Designing a nanobody against EthD

The target is the ethyl tert-butyl ether degradation protein EthD from Stenotrophomonas chelatiphaga: MLVSYAGRLGDRFDREYYMTRHIPMVEEAWMPLGLQSTDVLFSANGDQEIAAVCLCKFKTEGAMHAALSAPETVAIMSDIERFTDIAPTRRILAGP

The starting nanobody, numbered sequentially along its chain: EVQLVESGGGLVQAGGSLRLSCVASGITISDLLLAWYRQPPGNERDWVATIFLDSTNYADSVKGRFTVSRDNAKNTLYLQMNSLEPEDTATYYCWDLFNNIWGQGTLVTVSS

Computed backbone of the complex, before any changes:
Amino acid sequence: MLVSYAGRLGDRFDREYYMTRHIPMVEEAWMPLGLQSTDVLFSANGDQEIAAVCLCKFKTEGAMHAALSAPETVAIMSDIERFTDIAPTRRILAGP
Amino acid sequence: EVQLVESGGGLVQAGGSLRLSCVASGITISDLLLAWYRQPPGNERDWVATIFLDSTNYADSVKGRFTVSRDNAKNTLYLQMNSLEPEDTATYYCWDLFNNIWGQGTLVTVSS
């Protein structure tokens, strides 16, 4: 699953909180449910429309669906406001 | 313009059944992460059920009695509540977790 935070220059995105608080929360909640890795990238310069992306790789598509519907996911989604006002977009991607 | 509107609440006797509806407007529900929450009088909101695509999860207190489903053609989320108990008395809310949008709630009262 690819999570994108499409933002404008000056939109709030707390990179330190995301890496030190939010991502560890995601890993703790979803690794038992089949999450394998979280790969985070931030914009390299100030003129692009993407503040951050996270590639959340799951063992299977079914594991991803189960993780998203799990009660632990509520805390993850509720935590977004603590680091950003940007609404994330999500895309489901298939591997080879 | 995105709105979620709950309906179907009311007064029902213990052991009875109700079906709640949550109609979405301004957004298509088929790919959303949707949940039902309830707030008992004087208490915090409690999780009831979650649905994402064909995956569902339920709180232990409602498992086997409640069923979450959706009708994509009607853009509507449902909660079928069977074998209702007085402890199920609450205001029930639907929540779009991806967009952080709540409905206004519908009151369910279960009398003994």
């Amino acid at each position: 699953m690819l999570v994108s935070y499409a933002g404008r220059l000056g939109d709030r995105f707390d990179r330190e909180y995301y890496m030190t608080r939010h991502i560890p929360m995601v890993e703790e909640a979803w690794m038992p449910l089949g999450l394998q890795s979280t790969d985070v990238l931030f914009s390299a310069n100030g003129d692009q429309e993407i503040a951050a992306v996270c590639l959340c790789k799951f063992k299977t598509e079914g594991a991803m669906h189960a993780a998203l519907s799990a009660p632990e996911t509520v805390a993850i989604m509720s935590d977004i406001e603590r680091f950003t006002d940007i609404a994330p977009t999500r895309r489901i991607l298939a591997g080879p | 313009e995105v709105q979620l509107v709950e309906s179907g609440g009311g007064l029902v006797q213990a052991g009875g059944s109700l079906r709640l509806s949550c109609v979405a407007s301004g957004i298509t529900i088929s790919d959303l992460l949707l949940a039902w929450y309830r707030q008992p009088p004087g208490n915090e909101r409690d999780w009831v059920a979650t649905i994402f695509l064909d995956s569902t999860n339920y709180a232990d207190s409602v498992k086997g009695r409640f069923t979450v489903s959706r009708d994509n053609a009607k853009n509507t989320l449902y909660l079928q509540m069977n074998s209702l108990e007085p402890e199920d008395t609450a205001t029930y809310y639907c929540w779009d977790l991806f967009n952080n949008i709540w409905g206004q709630g519908t009151l369910v009262t279960v009398s003994s």

All the structures and binding effects here come from computer prediction, not from laboratory measurement.

1. We begin with isoleucine in place of Thr50, a binder residue in CDR2 that rests against the target's Ser69. With this edit, the binder ends up with better predicted binding, and the candidate becomes our working design. Isoleucine still meets Ser69. It keeps threonine's branched shape but trades the hydroxyl for more hydrocarbon, so it probably makes the same contact more snugly.

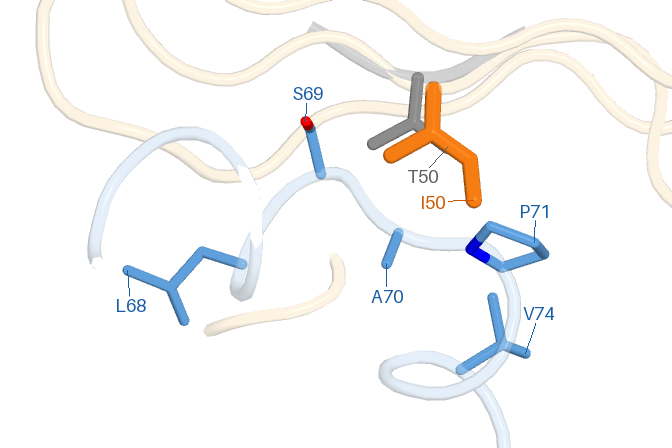
Isoleucine in place of Thr50 beside the target's Leu68, Ser69 and Pro71, with the old side chain gray, the new one orange and target residues blue. Throughout, dashed lines are the polar contacts of just the one model drawn; the text counts only contacts that most of the models share.

2. Next comes glutamine in place of Leu97, which reaches from CDR3 to Val74 and Met77 on a target helix. The predicted effect on binding is strongly unfavorable, so leucine stays. The model cannot place this candidate with confidence. Both target residues are nonpolar, and an amide would presumably give up water there without finding a hydrogen-bond partner.

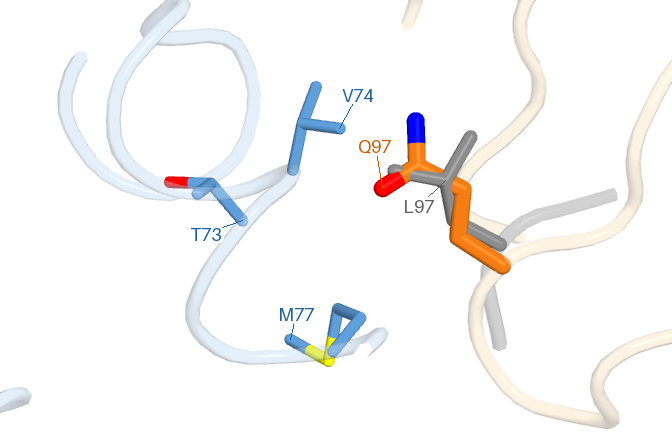
Glutamine in place of Leu97, with the target's Thr73, Val74 and Met77.

3. Now consider proline in place of Leu97, facing the same Val74 and Met77. Built into the working design, this edit greatly loosens predicted binding, and we drop it. No reliable arrangement of the two proteins emerges. Proline has less reach and restricts the backbone, which may distort CDR3.

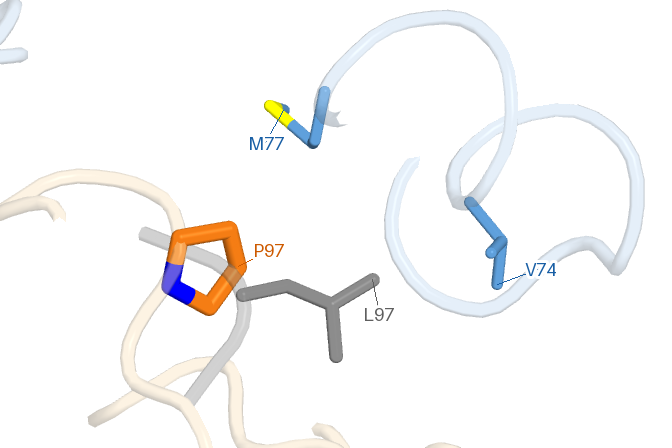
Proline in place of Leu97, with the target's Val74 and Met77.

4. This candidate has tyrosine in place of Leu97, again opposite Val74 and Met77. Note that the edit is expected to weaken the complex severely, so it is not kept. With the docking uncertain, we can only infer a reason: a broad, rigid ring may not fit where leucine does.

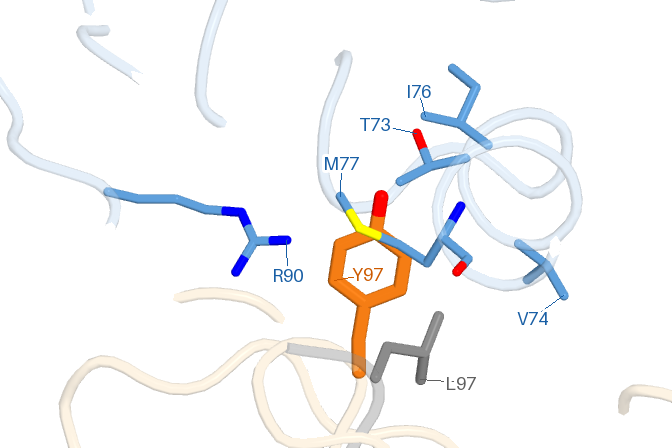
Tyrosine in place of Leu97, laid onto the earlier design's pose near the target's Val74, Ile76 and Met77.

5. Back in CDR2, we try leucine in place of Phe52, whose ring lies against the target's helical His65 and Leu68. The model's guess is that this weakens binding sharply, and phenylalanine remains. There are no trustworthy new contacts to inspect. Leucine is also hydrophobic, so the ring's breadth and flatness probably matter for covering both residues.

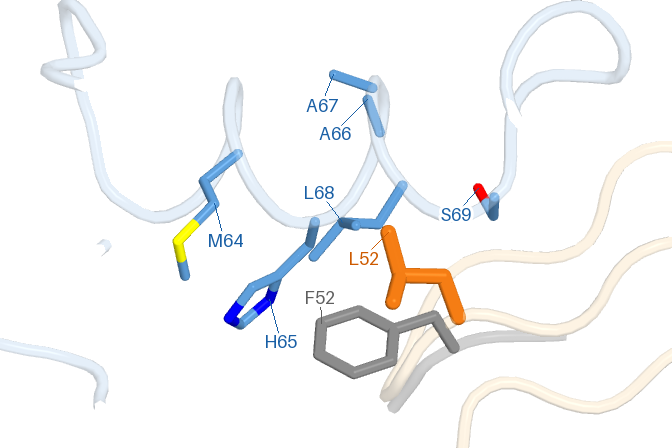
Leucine in place of Phe52, laid onto the earlier design's pose near the target's His65, Leu68 and Ser69.

6. In CDR1, we put isoleucine in place of Leu33, which in the working design touches the target's Met77. In the prediction, this binder falls far short of the working design, and we set it aside. Its position on the target is unresolved. The two side chains are isomers, so the likely issue is shape, with isoleucine branching closer to the backbone.

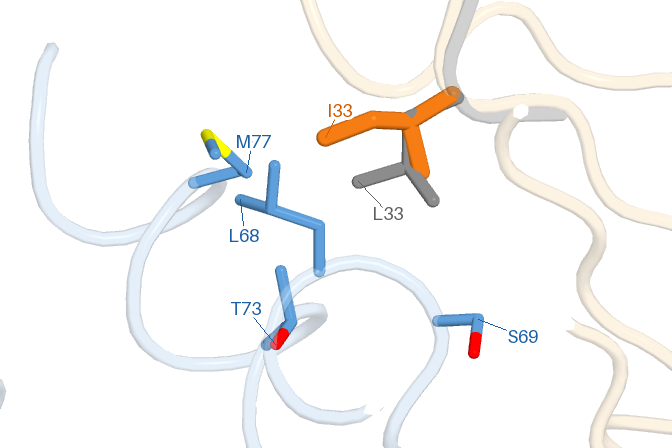
Isoleucine in place of Leu33, with the target's Leu68, Thr73 and Met77.

7. Here two CDR2 edits come together: tyrosine in place of Leu53 and alanine in place of Ser55. Both original residues contact the target's His65. With this pair, the binder is predicted to bind better, and both edits enter the working design. Each new residue still meets His65, and Tyr53 also reaches Ile92 in a target loop. That extra surface may help, as may removing a hydroxyl at position 55, but we cannot divide the credit.

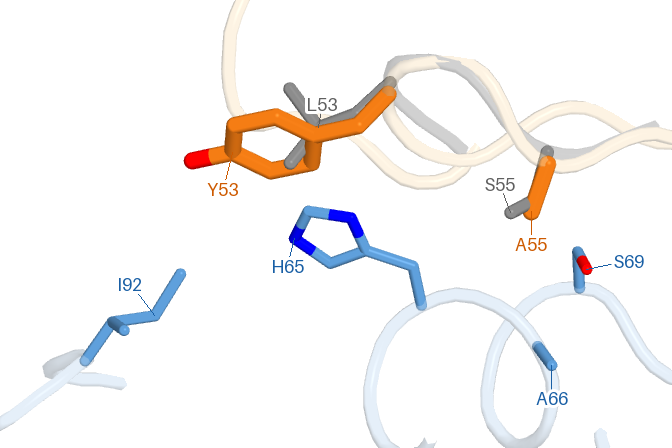
Tyrosine in place of Leu53 and alanine in place of Ser55, with the target's His65 and Ile92.

8. We now combine leucine in place of Ile50 with aspartate in place of Asn57. Ile50 leans on the target's Ser69, while Asn57, also in CDR2, hydrogen-bonds to that serine's side chain and backbone. The computed effect is heavily unfavorable, and neither edit is retained. The complex has no dependable geometry. Aspartate adds a charge and cannot donate hydrogen bonds as asparagine does, though leucine's different branching could also be responsible.

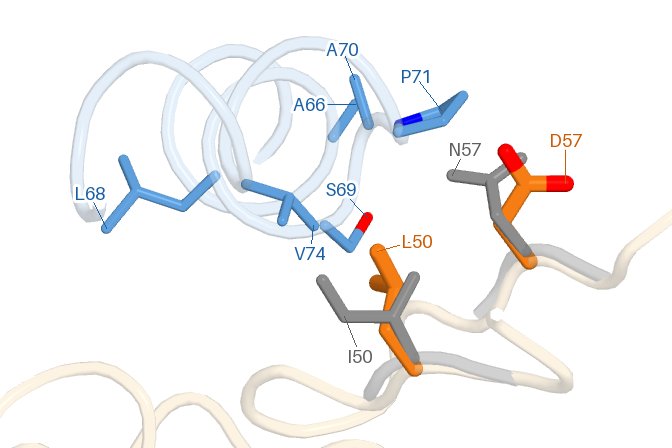
Leucine in place of Ile50 and aspartate in place of Asn57, laid onto the earlier design's pose around the target's Ser69 and Pro71.

9. This candidate carries valine in place of Leu33 and methionine in place of Phe98. Both old residues touch the target's Leu68 and Met77, and Phe98, in CDR3, also meets Arg90 on a strand. Introduced into the working design, the pair loosens modelled binding drastically and is discarded. The binder finds no convincing seat. A shorter side chain and a lost ring may leave this nonpolar patch underfilled, though either edit alone might suffice.

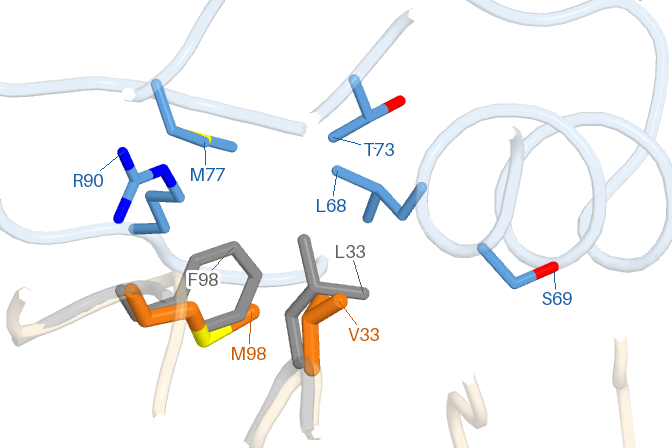
Valine in place of Leu33 and methionine in place of Phe98, with the target's Leu68, Met77 and Arg90.

10. Take methionine in place of Leu33, together with asparagine in place of Phe52. The leucine contacts the target's Leu68 and Met77, and the phenylalanine His65 and Leu68. These edits are expected to weaken the complex greatly, so the working design stands. No clear binding mode appears. Losing the ring at 52 fits what we saw with leucine there, and methionine's own effect cannot be separated out.

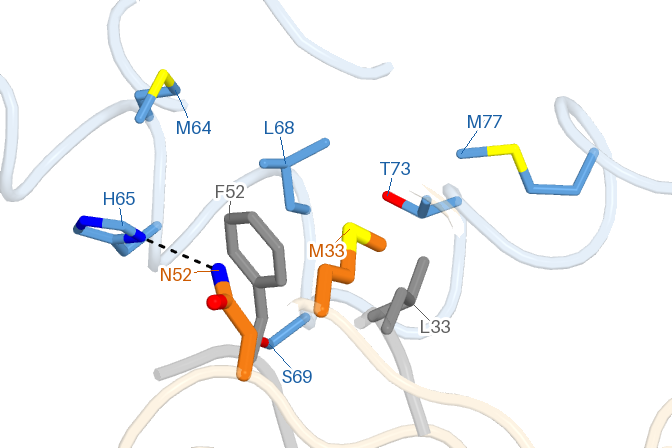
Methionine in place of Leu33 and asparagine in place of Phe52, with the target's His65, Leu68 and Met77.

11. Next are lysine in place of Leu33 and arginine in place of Leu97. Between them, these leucines cover the target's Leu68, Val74 and Met77. The model suggests much weaker binding, and we keep both leucines. It offers no firm placement for the binder. Burying two positive charges against nonpolar side chains would plausibly be costly.

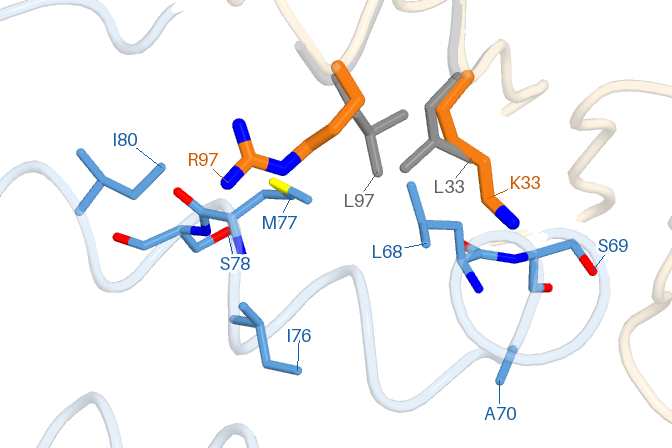
Lysine in place of Leu33 and arginine in place of Leu97, laid onto the earlier design's pose near the target's Leu68 and Met77.

12. We return to leucine in place of Phe52, now with Tyr53 and Ala55 nearby. The phenylalanine still lies on the target's His65 and Leu68. This binder is predicted to underperform the working design badly and goes no further. Again the docking is unreliable, so the new neighbors apparently cannot make up for the missing ring.

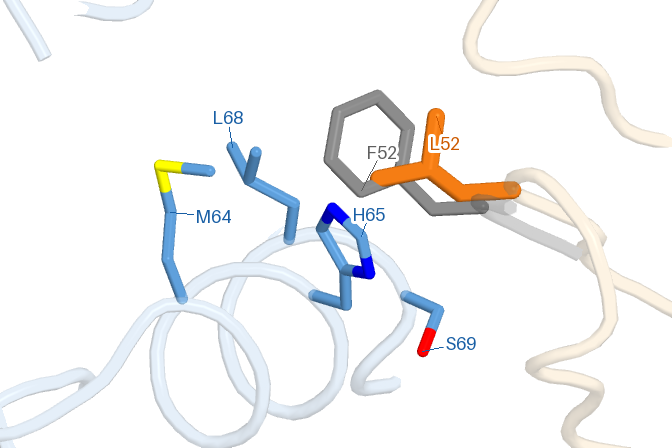
Leucine in place of Phe52, with the target's Met64, His65, Leu68 and Ser69.

13. Now we pair tryptophan in place of Ala55 with phenylalanine in place of Leu97. The alanine touches the target's His65, and the leucine Val74 and Met77. With both edits, the binder ends up far worse in predicted binding, and we keep neither. The interface is too uncertain to read. Both side chains grow, so crowding at either site is possible.

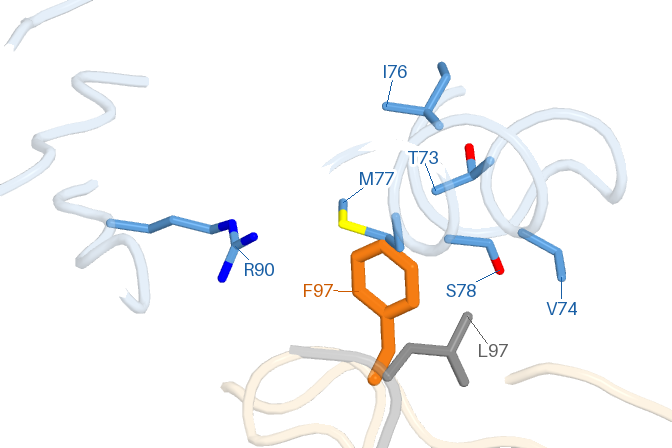
Phenylalanine in place of Leu97, laid onto the earlier design's pose near the target's Val74 and Met77.

14. Here we have asparagine in place of Tyr53, which spans the target's His65 and Ile92. The predicted effect on binding is very unfavorable, so tyrosine stays. Asn53 remains against His65 and even hydrogen-bonds to it, while the binder's Asn57 gains packing against Ser69, but the Ile92 contact disappears. The likely lesson is that broad nonpolar coverage is worth more here than an added hydrogen bond.

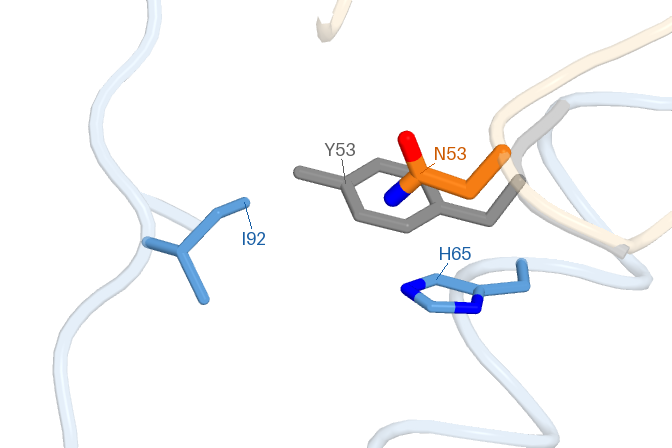
Asparagine in place of Tyr53, with the target's His65 and Ile92.

15. At the base of CDR3, we try valine in place of Trp95, which presses on the target's Val74. Engineered into the working design, this edit tightens predicted binding, and we carry it forward. Val95 makes no lasting contact with the target, and the binder's Leu97 loses its packing on Val74. The contacts therefore do not explain the gain. Perhaps removing a bulky ring lets the rest of the interface settle.

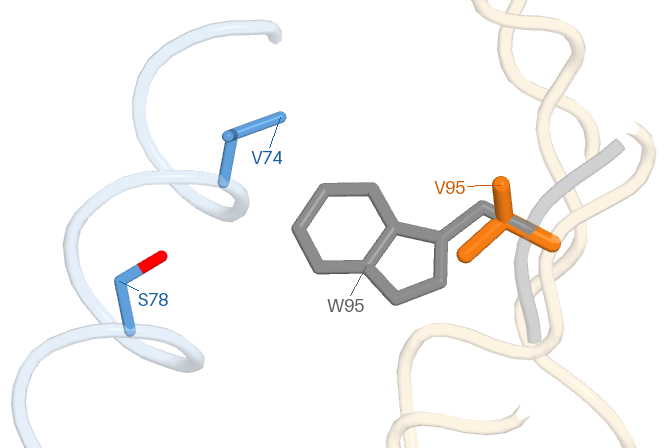
Valine in place of Trp95, with the target's Val74 and Ser78.

16. With Val95 present, we test phenylalanine in place of Leu97, which now only grazes the target's Val74 and Met77. The edit is expected to weaken the complex substantially, and leucine is retained. Yet Phe97 does sit against both target residues, so added contact does not guarantee a better prediction. As with tyrosine, a ring here may disturb how CDR3 or the whole binder sits.

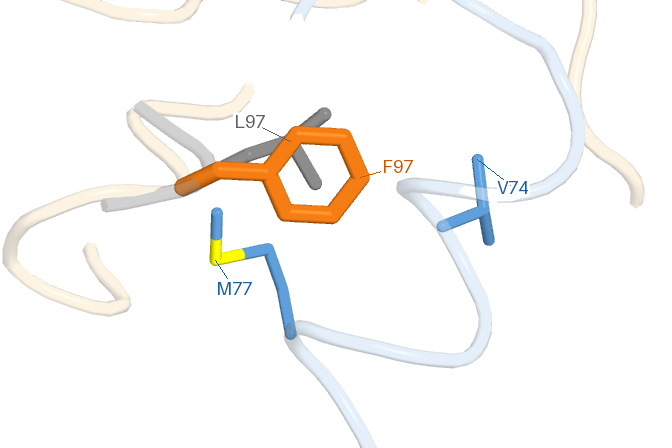
Phenylalanine in place of Leu97, with the target's Val74 and Met77.

17. This candidate has tyrosine in place of Phe98, whose ring contacts the target's Leu68, Met77 and Arg90. The model's estimate is that binding becomes much weaker, so we keep phenylalanine. Tyr98 touches the same residues, which leaves the loss unexplained by contacts. The added hydroxyl may lack room or a good partner in this largely nonpolar spot.

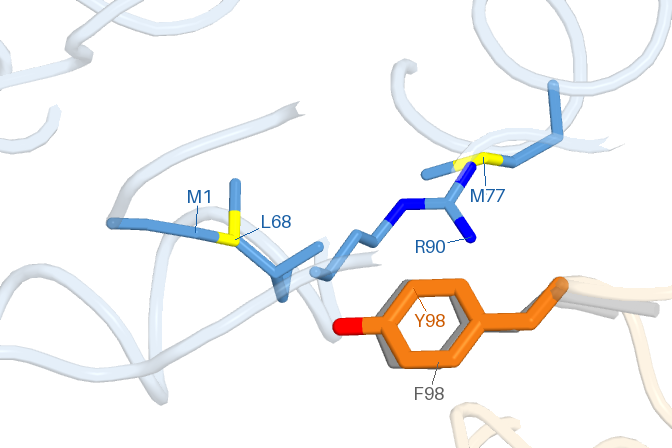
Tyrosine in place of Phe98, with the target's Met1, Leu68, Met77 and Arg90.

The best design overall is candidate 15, which carries Ile50, Tyr53, Ala55 and Val95. It has a confidently modelled interface and is predicted to bind far better than the starting nanobody.

Its sequence is: EVQLVESGGGLVQAGGSLRLSCVASGITISDLLLAWYRQPPGNERDWVAIIFYDATNYADSVKGRFTVSRDNAKNTLYLQMNSLEPEDTATYYCVDLFNNIWGQGTLVTVSS

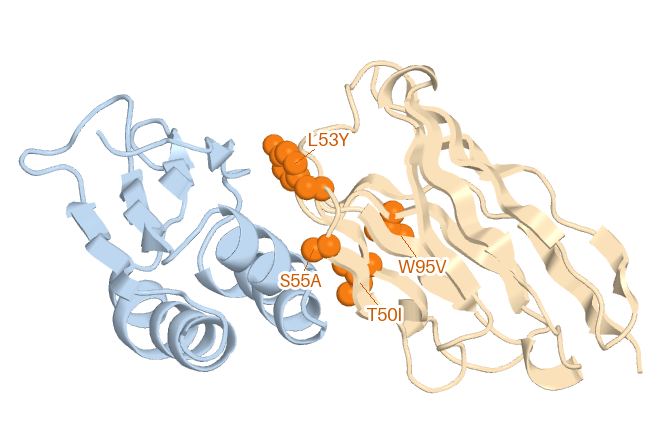
The whole final complex, with the target pale blue, the binder pale orange and the side chains that differ from the start as orange spheres.

So what does this target want? The predictions favor a mostly nonpolar binder surface along the target's helical stretch from His65 to Met77. The binder's Phe52 covers His65 and Leu68, and its Phe98 covers Leu68, Met77 and Arg90, with phenylalanine preferred at both. Tyr53 bridges His65 and Ile92, accompanied by a small Ala55. At the target's Ser69, the favored arrangement is a hydrophobic Ile50 alongside the hydrogen-bonding amide of Asn57, while the framework's Trp47 joins Asn57 against the target's Pro71.

The predictions also favor valine over tryptophan at binder position 95, and leucine at 33 and 97. Those leucines are not among the main final contacts, but every candidate that replaces either fares far worse. The changes to avoid are rings, proline or polar side chains at 97, isoleucine at 33, loss of the ring at 52, a small polar residue at 53 and a hydroxyl on the ring at 98. Added charges and a bulky residue at 55 also look unpromising, although they appear only in paired edits.